What does a lone arginine at the end of a mostly greasy strand ask of a protein docked beside it? The target is a GAF domain-containing protein from Archaea, and that arginine closes a strand whose outer edge is open to a partner. Next to the strand lie helices that offer leucines, a histidine and several charged side chains. The binder is a 63-residue miniprotein.

Target sequence: MTKHTAYFPATPENKAELAVPITVGGEVIGVLNAEREEVDAFDQEDVRLLETLAAHVGVALRELQEKKQRVSLQRLDELRNQFLAMAGHEINTPLTPIKTNLEMLQRAYFGELSKEQERKIEQTLEKA

Starting binder, the first parent sequence: PFKRSFRLSVYLIVGGGRVYFVFDTNGDDLDVTYVEIDPDDDSDADDMDAEELFKIIYDFLFR

Backbone model:
């Protein structure tokens, strides 16, 4: 790809062409080519306008690429959070019967507990 | 503010794919007259479609 603006005047066989590089972060990723059939079809003002357009296209392409990367990263982050929530649910699912049995012990469903036993159960539930 | 008739060809290499668009303008309107998107398997054709490029060029030429 060319790194420089190139102007090709019209000939009987070819239209006038003005080729401008499209650059993202100092790398040329494309070419913007304007064509007209007229002799002397492009002047210096046209060159500046097309170079400006190419810069706008380059910036817009970078923004689209960054937006797609952010959407992909946001999607991965959403999947990670769904996985962590699912993993948390599966951890809590096995723990639910344990917590229920400990809570039933605290409520004396299986008989009275000493105060030391009650404290140990309470500490275990808080750490769980 | 760009009031001239011309053909604008845009050739891009995006993510290993190749994208080529041709736009025609008469100074008042912008038409897409050719689209060629030649992606590789995971090409970034979705990263630059004709609609987004059209909007960029249209806004630049007529705003």
């Amino acid at each position: 790809m060319t790194k420089h603006t190139a102007y090709f005047p019209a000939t009987p066989e070819n239209k006038a062409e003005l080729a401008v590089p499209i650059t993202v972060g100092g790398e040329v990723i494309g070419v913007l080519n304007a064509e007209r059939e007229e002799v002397d079809a492009f002047d210096q003002e046209d060159v500046r306008l097309l170079e400006t357009l190419a810069a706008h296209v380059g910036v817009a392409l970078r923004e689209l690429q960054e937006k797609k990367q952010r959407v992909s990263l946001q999607r991965l982050d959403e999947l990670r959070n769904q996985f962590l929530a699912m993993a948390g649910h599966e951890i809590n699912t096995p723990l639910t019967p344990i917590k229920t049995n400990l809570e039933m012990l605290q409520r004396a469903y299986f008989g009275e507990l000493s105060k030391e036993q009650e404290r140990k159960i309470e500490q275990t539930l808080e750490k769980a | 503010p760009f009031k001239r008739s011309f053909r604008l060809s845009v050739y891009l290499i995006v993510g290993g794919g190749r994208v080529y668009f041709v736009f025609d303008t008469n100074g008042d309107d912008l038409d897409v007259t050719y689209v060629e998107i030649d992606p590789d398997d995971d090409s970034d054709a979705d990263d630059m479609d004709a609609e987004e490029l059209f909007k960029i060029i249209y806004d630049f030429l007529f705003r």

The arginine is the target's R36. The binder lays its first strand along the target's I29–E35, and its helix against the target's helices. No experiment stands behind what follows: structures and outcomes alike are computed.

## Strand center and helix

Is S9N + V10G + L53S predicted to make the binder–target association less stable?

Yes, much less stable by prediction, so the parent sequence stays. In the parent, binder S9 pairs backbone to backbone with target N33, V10 covers target L32, and L53 covers target V57. The new design has no reliable modelled pose, so its contacts can't be read. Glycine and serine offer less greasy surface than valine and leucine, which may contribute.

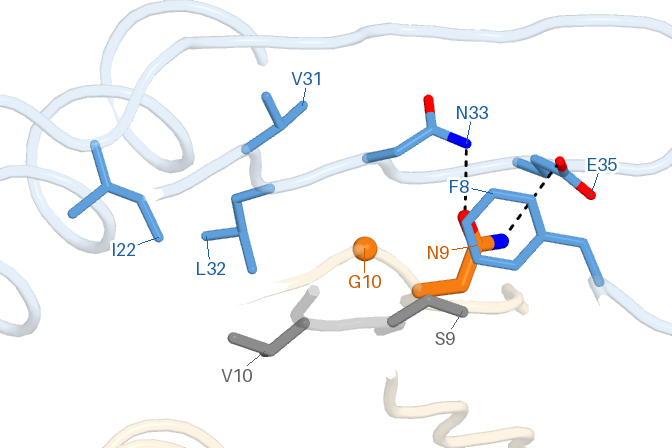
Close-up of S9N and V10G near target residues F8, I22, V31, L32, N33 and E35, with the old side chain gray, the new one orange and the target blue. The close-ups each come from a single predicted structure, whose polar contacts are dashed; the description keeps to bonds found in a majority of the models.

## One smaller, two aromatic

Does V10A + L12F + L53F give this binder better predicted affinity than the parent sequence has?

No, poorer predicted affinity, and the parent is kept. On the strand, A10 only grazes target V31 and L32, while F12 adds target I22 to the L61 contact that L12 already had. On the helix, F53 adds L61 to V57. Yet the whole pose shifts, and binder Y11 loses target M1. The larger rings may not fit without that shift.

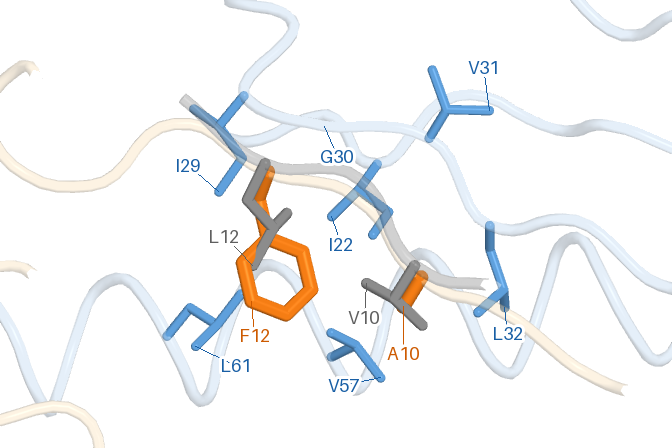
Close-up of L12F and V10A near target residues I22, I29, G30, V31, L32, V57 and L61.

## Loop, strand and helix start

Please excuse the basic question, but what does S5R + V10L + D46N do to affinity for the target?

It reduces it greatly, by prediction; the parent remains. Loop residue S5 gives a backbone H-bond to target R36, but R5 merely brushes that residue. L10 gains target I22 beside L32, and N46 lightly touches target K68, where D46 had no steady contact. The pose moves and binder I56 leaves target V57. Placing one arginine beside another probably invites repulsion.

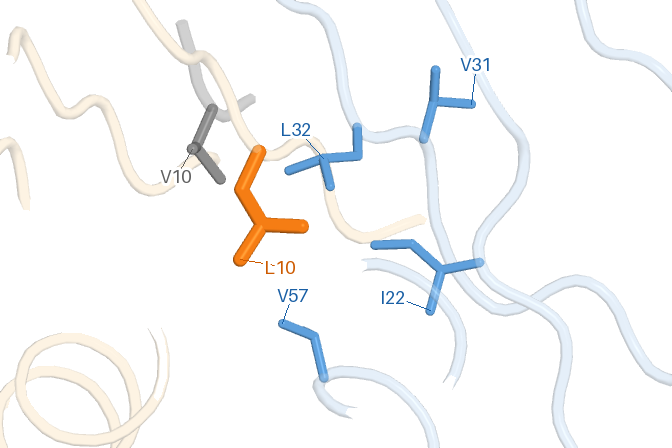
Close-up of V10L near target residues I22, V31, L32 and V57.

## Beside the arginine

Would R4H + F6V likely compromise the hold of the binder on the target?

Unlikely; the hold is predicted to tighten, and this design becomes the new parent sequence. Binder R4 sat near target R36, like charge to like, while forming a salt bridge with target D46. H4 instead lies against R36. On the strand, F6 touched only R36, whereas V6 touches A34, R36 and F42. Salt bridges also appear from binder K3 to target E45 and from binder E52 to target K68, though binder L8 loses L32 and L53 loses V57. Relief of the arginine–arginine clash is a plausible reason, but the two mutations were not separated.

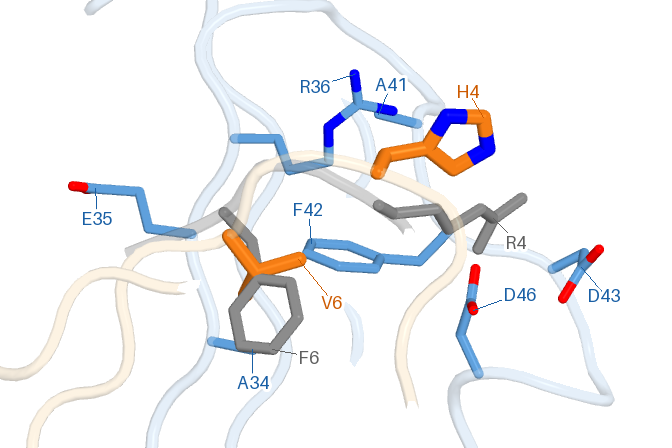
Close-up of F6V and R4H near target residues A34, E35, R36, A41, F42, D43 and D46.

## Two neighbors trimmed or extended

Is S5Q + V6A predicted to make the association less stable?

Yes, less stable by prediction, so H4 and V6 stay in the parent. Q5 keeps the backbone H-bond to target R36. A6 still touches R36 but gives up target A34 and F42, probably because alanine is smaller than valine. H4 gains H-bonds to target R36 and D46, while the salt bridges from binder K3 and E52 disappear.

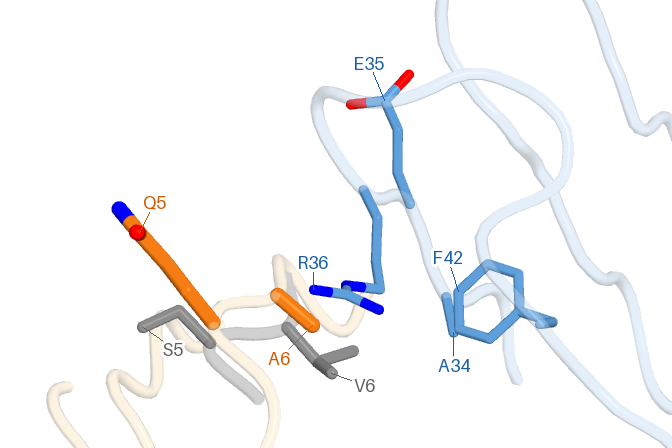
Close-up of V6A and S5Q near target residues A34, E35, R36 and F42.

## Loop and strand together

Does K3Y + V6I + L12T give better predicted affinity than the parent sequence has?

No, much poorer predicted affinity; nothing is carried forward. Y3 trades the salt bridge with target E45 for packing and an H-bond at target D46. I6 keeps only R36. T12 holds on to target L61 and adds an H-bond to the backbone of I29. The pose shifts, and H4 comes away from R36. Polar threonine may suit this greasy spot less well than leucine.

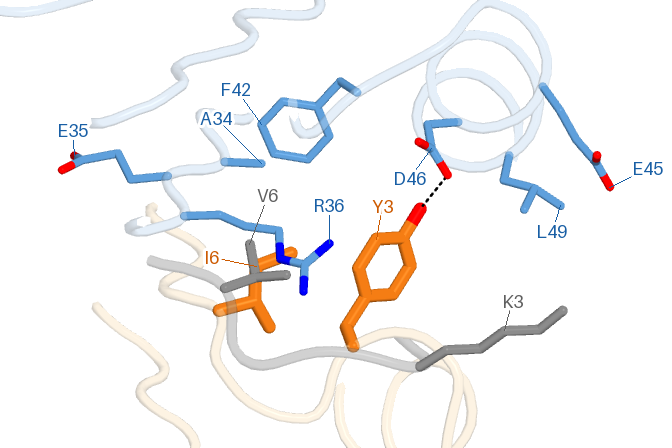
Close-up of V6I and K3Y near target residues A34, E35, R36, F42, E45, D46 and L49.

## Helix middle and end

Please excuse the basic question, but what does M48L + F60N do to affinity for the target?

It reduces it, by prediction, and the parent stands. M48 covers target L61, while L48 only skims target K68. At the helix's far end, F60 fills a cluster of target L49, T52, L53 and H56; N60 reaches just H56 and V57. The pose shifts, and the salt bridges of binder K3 and E52 are lost. A small polar side chain is probably a poor stand-in for that ring.

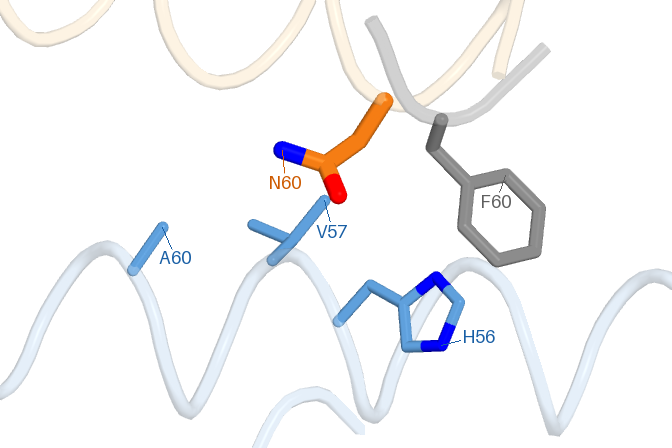
Close-up of F60N near target residues H56, V57 and A60, with the old binder laid onto the new pose.

## A greasy swap at each end

Would L8M + F60L likely compromise the hold of the binder on the target?

Yes, likely compromising it badly, by prediction; the parent is unchanged. M8 moves from target A34 to L32. L60 is greasy, yet like N60 it meets only target H56 and V57, perhaps because leucine is smaller than phenylalanine. The shifted pose gives binder F2 a contact with target L50, but costs V6 its contact with F42 and K3 its salt bridge.

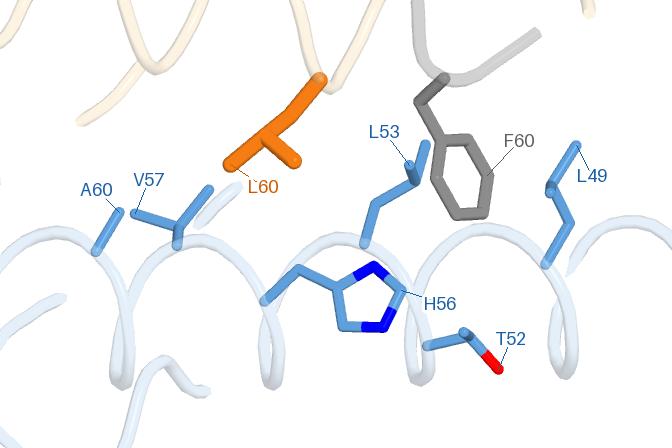
Close-up of F60L near target residues L49, T52, L53, H56, V57 and A60.

## Loop, strand and helix again

Is K3H + R7I + L53F predicted to make the association less stable?

Yes, much less stable by prediction, so the parent is retained. There, K3 forms a salt bridge with target E45, R7 pairs through its backbone with target E35, and L53 only grazes target V57. No dependable pose is modelled for the new design, so the contacts cannot say which mutation matters.

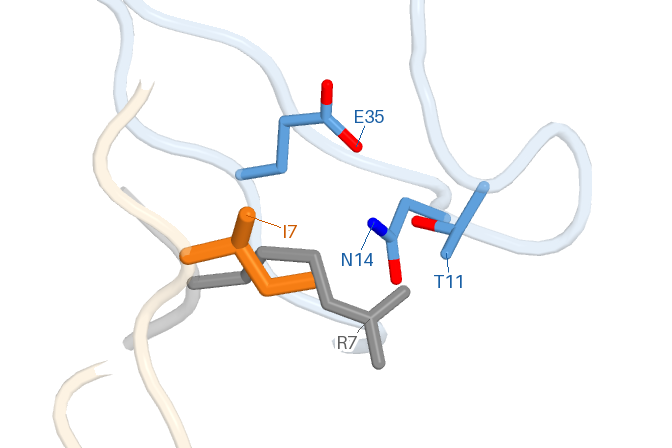
Close-up of R7I near target residues T11, N14 and E35.

## Three less bulky or greasier choices

Does F2L + V10A + D49I give better predicted affinity than the parent sequence has?

Yes, better predicted affinity, and all three mutations pass into the new parent sequence. L2 touches target F42 and L50 where F2 touched L49. A10 now settles on target L32, where V10 only grazed I22, V31 and L32. Helix residue D49 had no steady contact; I49 covers target L64. Binder L12 gains target I22 and I29, although the K3 salt bridge goes. Replacing an idle charge with a greasy side chain beside L64 may help, but no design isolates it. V10A also appeared in an earlier losing set, so its company matters.

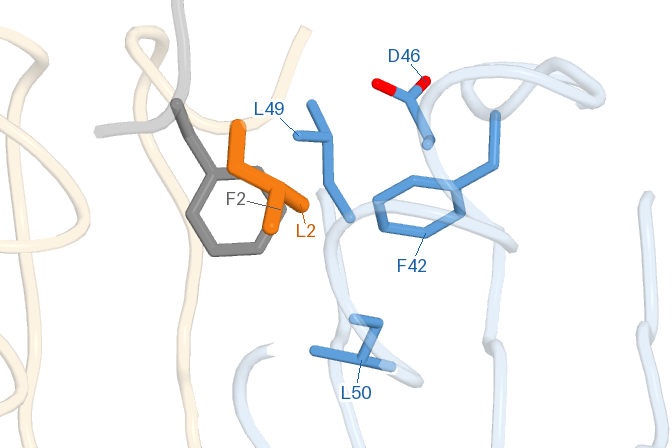
Close-up of F2L near target residues F42, D46, L49 and L50.

## Position 10 enlarged

Please excuse the basic question, but what does A10Y + L53I do to affinity for the target?

It reduces it greatly, by prediction; A10 and L53 stay. Locally the contacts grow: Y10 touches target I22 and L32, and I53 touches V57 as well as L61. Elsewhere, binder L12 loses I22 and I29, and H4 loses R36. Tyrosine's bulk in alanine's place may crowd its neighbors.

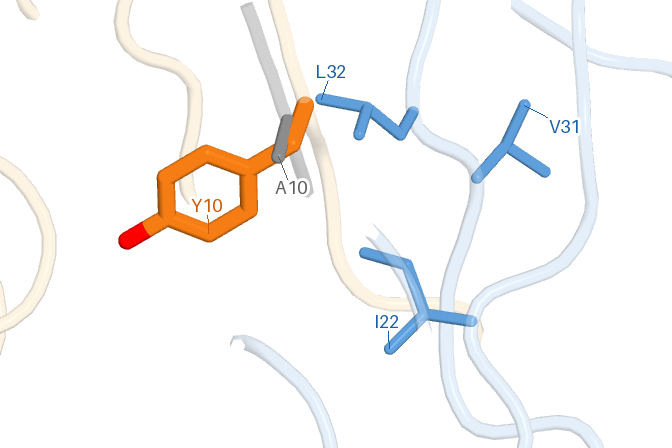
Close-up of A10Y near target residues I22, V31 and L32.

## Strand ends and a loop charge

Would R7W + I13Y + D42V likely compromise the hold of the binder on the target?

Yes, likely compromising it badly, by prediction, and the parent is kept. R7 and I13 pair through their backbones with target E35 and I29, and loop residue D42 forms a salt bridge with target R75. The new design yields no trustworthy pose. Valine carries no charge to answer R75, which may be part of the loss.

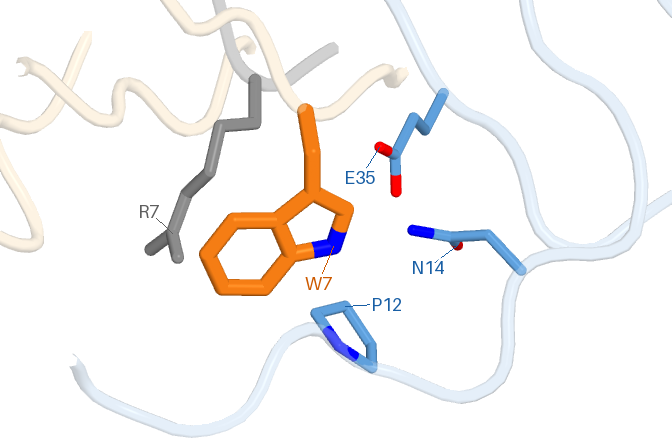
Close-up of R7W near target residues P12, N14 and E35.

## The glycine turn

Is G15M + I56V predicted to make the association less stable?

Yes, much less stable by prediction; the parent goes on unchanged. Loop residue G15 grazes target Q65, E66 and Q69, and helix residue I56 grazes H56, V57 and A60. The model gives no firm pose afterward. I56V is a small change, while G15M adds a long side chain where there was none, so crowding at the loop is possible.

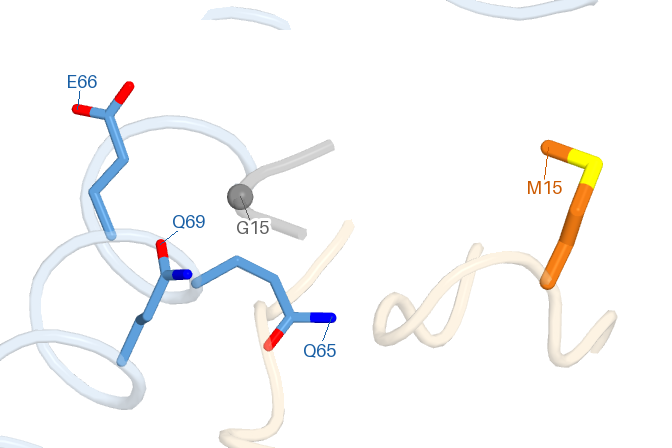
Close-up of G15M near target residues Q65, E66 and Q69, with the variant laid onto the earlier design's pose.

## Two larger strand residues

Does S9T + V14F give better predicted affinity than the parent sequence has?

No, poorer predicted affinity, so S9 and V14 remain. T9 keeps its backbone pairing with target N33, and F14 touches the same target residues as V14: I29, L61, R62 and Q65. The one recorded loss is binder V19's contact with Q65. The larger ring may displace V19, but the contacts explain little.

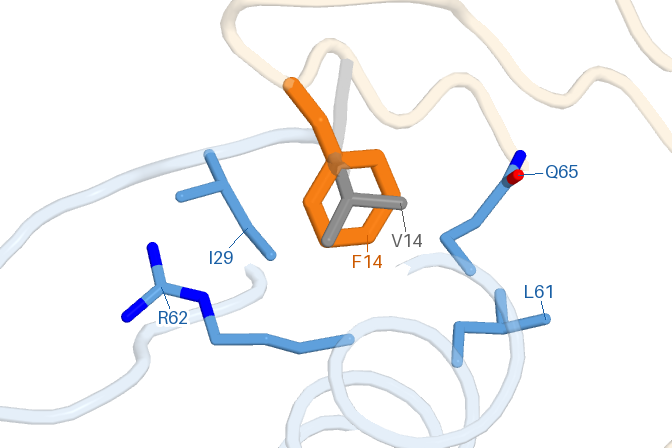
Close-up of V14F near target residues I29, L61, R62 and Q65.

## Loop proline and helix isoleucine

Please excuse the basic question, but what does P39A + I49H do to affinity for the target?

It reduces it greatly, by prediction, and the parent holds. P39 offers a backbone H-bond to target K68, which A39 loses. H49 still touches target L64, though histidine is more polar than isoleucine and probably less at home there. Binder I56 gains H56, V57 and A60, while V6 loses A34, A10 loses L32 and L12 loses I22.

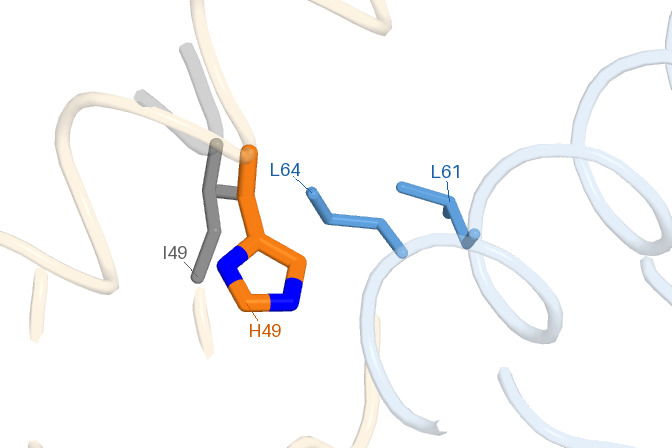
Close-up of I49H near target residues L61 and L64, with the old binder laid onto the new pose.

## Two tyrosines and a leucine

Would V6L + L8Y + F60Y likely compromise the hold of the binder on the target?

Yes, likely compromising it badly, by prediction; the parent is untouched. V6 covers target A34 and R36, L8 covers A34, and F60 sits among L49, T52, L53 and H56. No clear pose emerges for the new design. Y60 keeps the ring but adds a polar hydroxyl, which may be unwelcome beside those leucines.

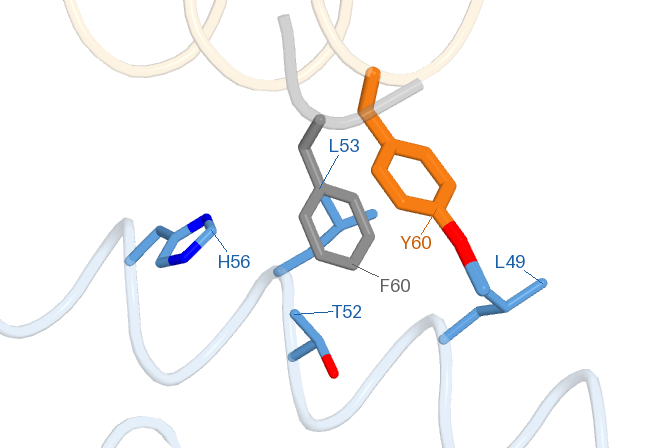
Close-up of F60Y near target residues L49, T52, L53 and H56.

## Three backbone partners

Is S5L + R7M + Y11A predicted to make the association less stable?

Yes, much less stable by prediction, and the parent stays. S5, R7 and Y11 meet target R36, E35 and V31 through their backbones. Other side chains could in principle leave such bonds intact, so the old contacts do not explain the loss, and the new pose is too uncertain to help.

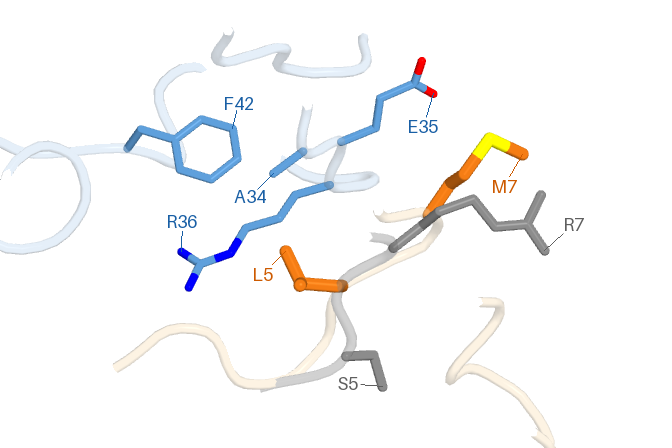
Close-up of R7M and S5L near target residues A34, E35, R36 and F42.

## The turn revisited

Does G15M + N26T give better predicted affinity than the parent sequence has?

No, much poorer predicted affinity; the parent persists. Loop residue N26 has no steady target contact, while G15 lightly touches target Q65, E66 and Q69. Again the pose cannot be trusted. G15M has now featured in two large predicted losses with different partners, so its added bulk is a reasonable suspect, though never tested alone.

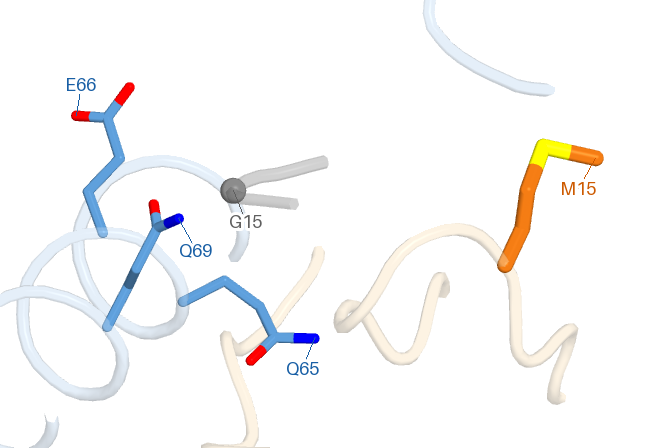
Close-up of G15M near target residues Q65, E66 and Q69, with the variant laid onto the earlier design's pose.

## Second strand and charged loop

Please excuse the basic question, but what does F21R + P39A + D41E do to affinity for the target?

It reduces it greatly, by prediction, so the parent is kept. F21, on the second strand, covers target L32 and V57; R21 touches nothing steadily. A39 again loses the backbone H-bond to target K68, and E41 loses D41's salt bridge with K68 despite keeping the charge. Binder A10 and L12 also lose contacts. A charged arginine is probably a poor replacement for a greasy ring here.

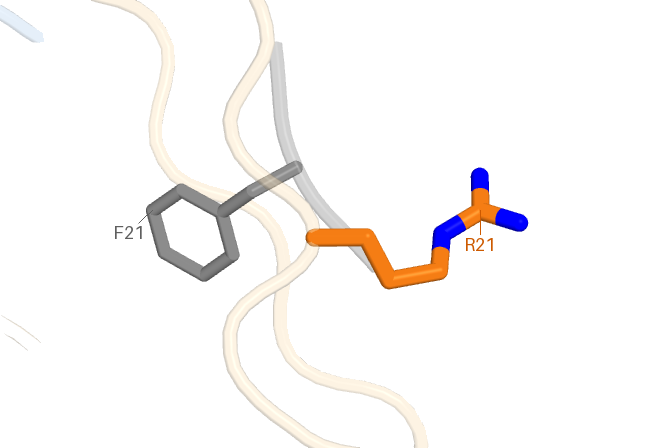
Close-up of F21R with the old binder laid onto the new pose; no target residue is close enough to be drawn.

## What this target wants

The best design overall is the last parent sequence, carrying F2L, R4H, F6V, V10A and D49I. It is predicted to bind far better than the starting binder.

Final binder: PLKHSVRLSAYLIVGGGRVYFVFDTNGDDLDVTYVEIDPDDDSDADDMIAEELFKIIYDFLFR

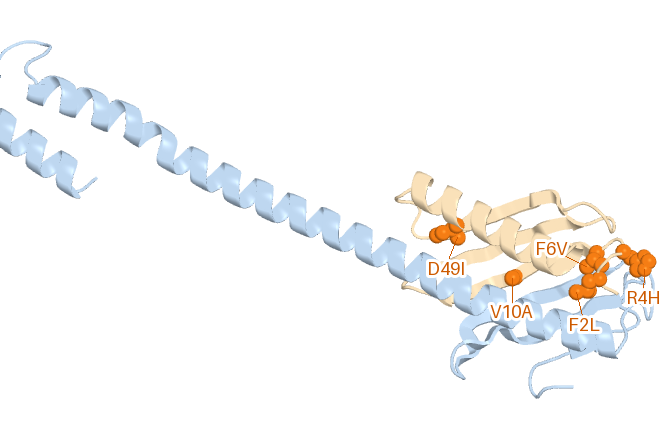
The whole final complex, target pale blue and binder pale orange, with the side chains that differ from the start as orange spheres.

The predictions favor a first strand that pairs by backbone with the target's edge: binder R7, S9, Y11 and I13 against target E35, N33, V31 and I29. Between them, L8, A10 and L12 present greasy side chains to A34, L32 and the I22–I29–L61 patch. Position 10 seems to prefer something small, and V6 did better than the alternatives tried.

Near target R36, the predictions favor H4 and a backbone H-bond from S5, and they advise against extra positive charge. On the helix, they favor greasy I49 and L53 facing L64 and L61, and a phenylalanine at 60: asparagine, leucine and tyrosine all came with predicted losses. F21 should stay greasy. Acids at 41, 42 and 46 suit target K68 and R75, P39 is best left alone, and the turn at G15 is best kept small.

Nearly all of these mutations were tried in company, so each lesson is a leaning rather than a proof.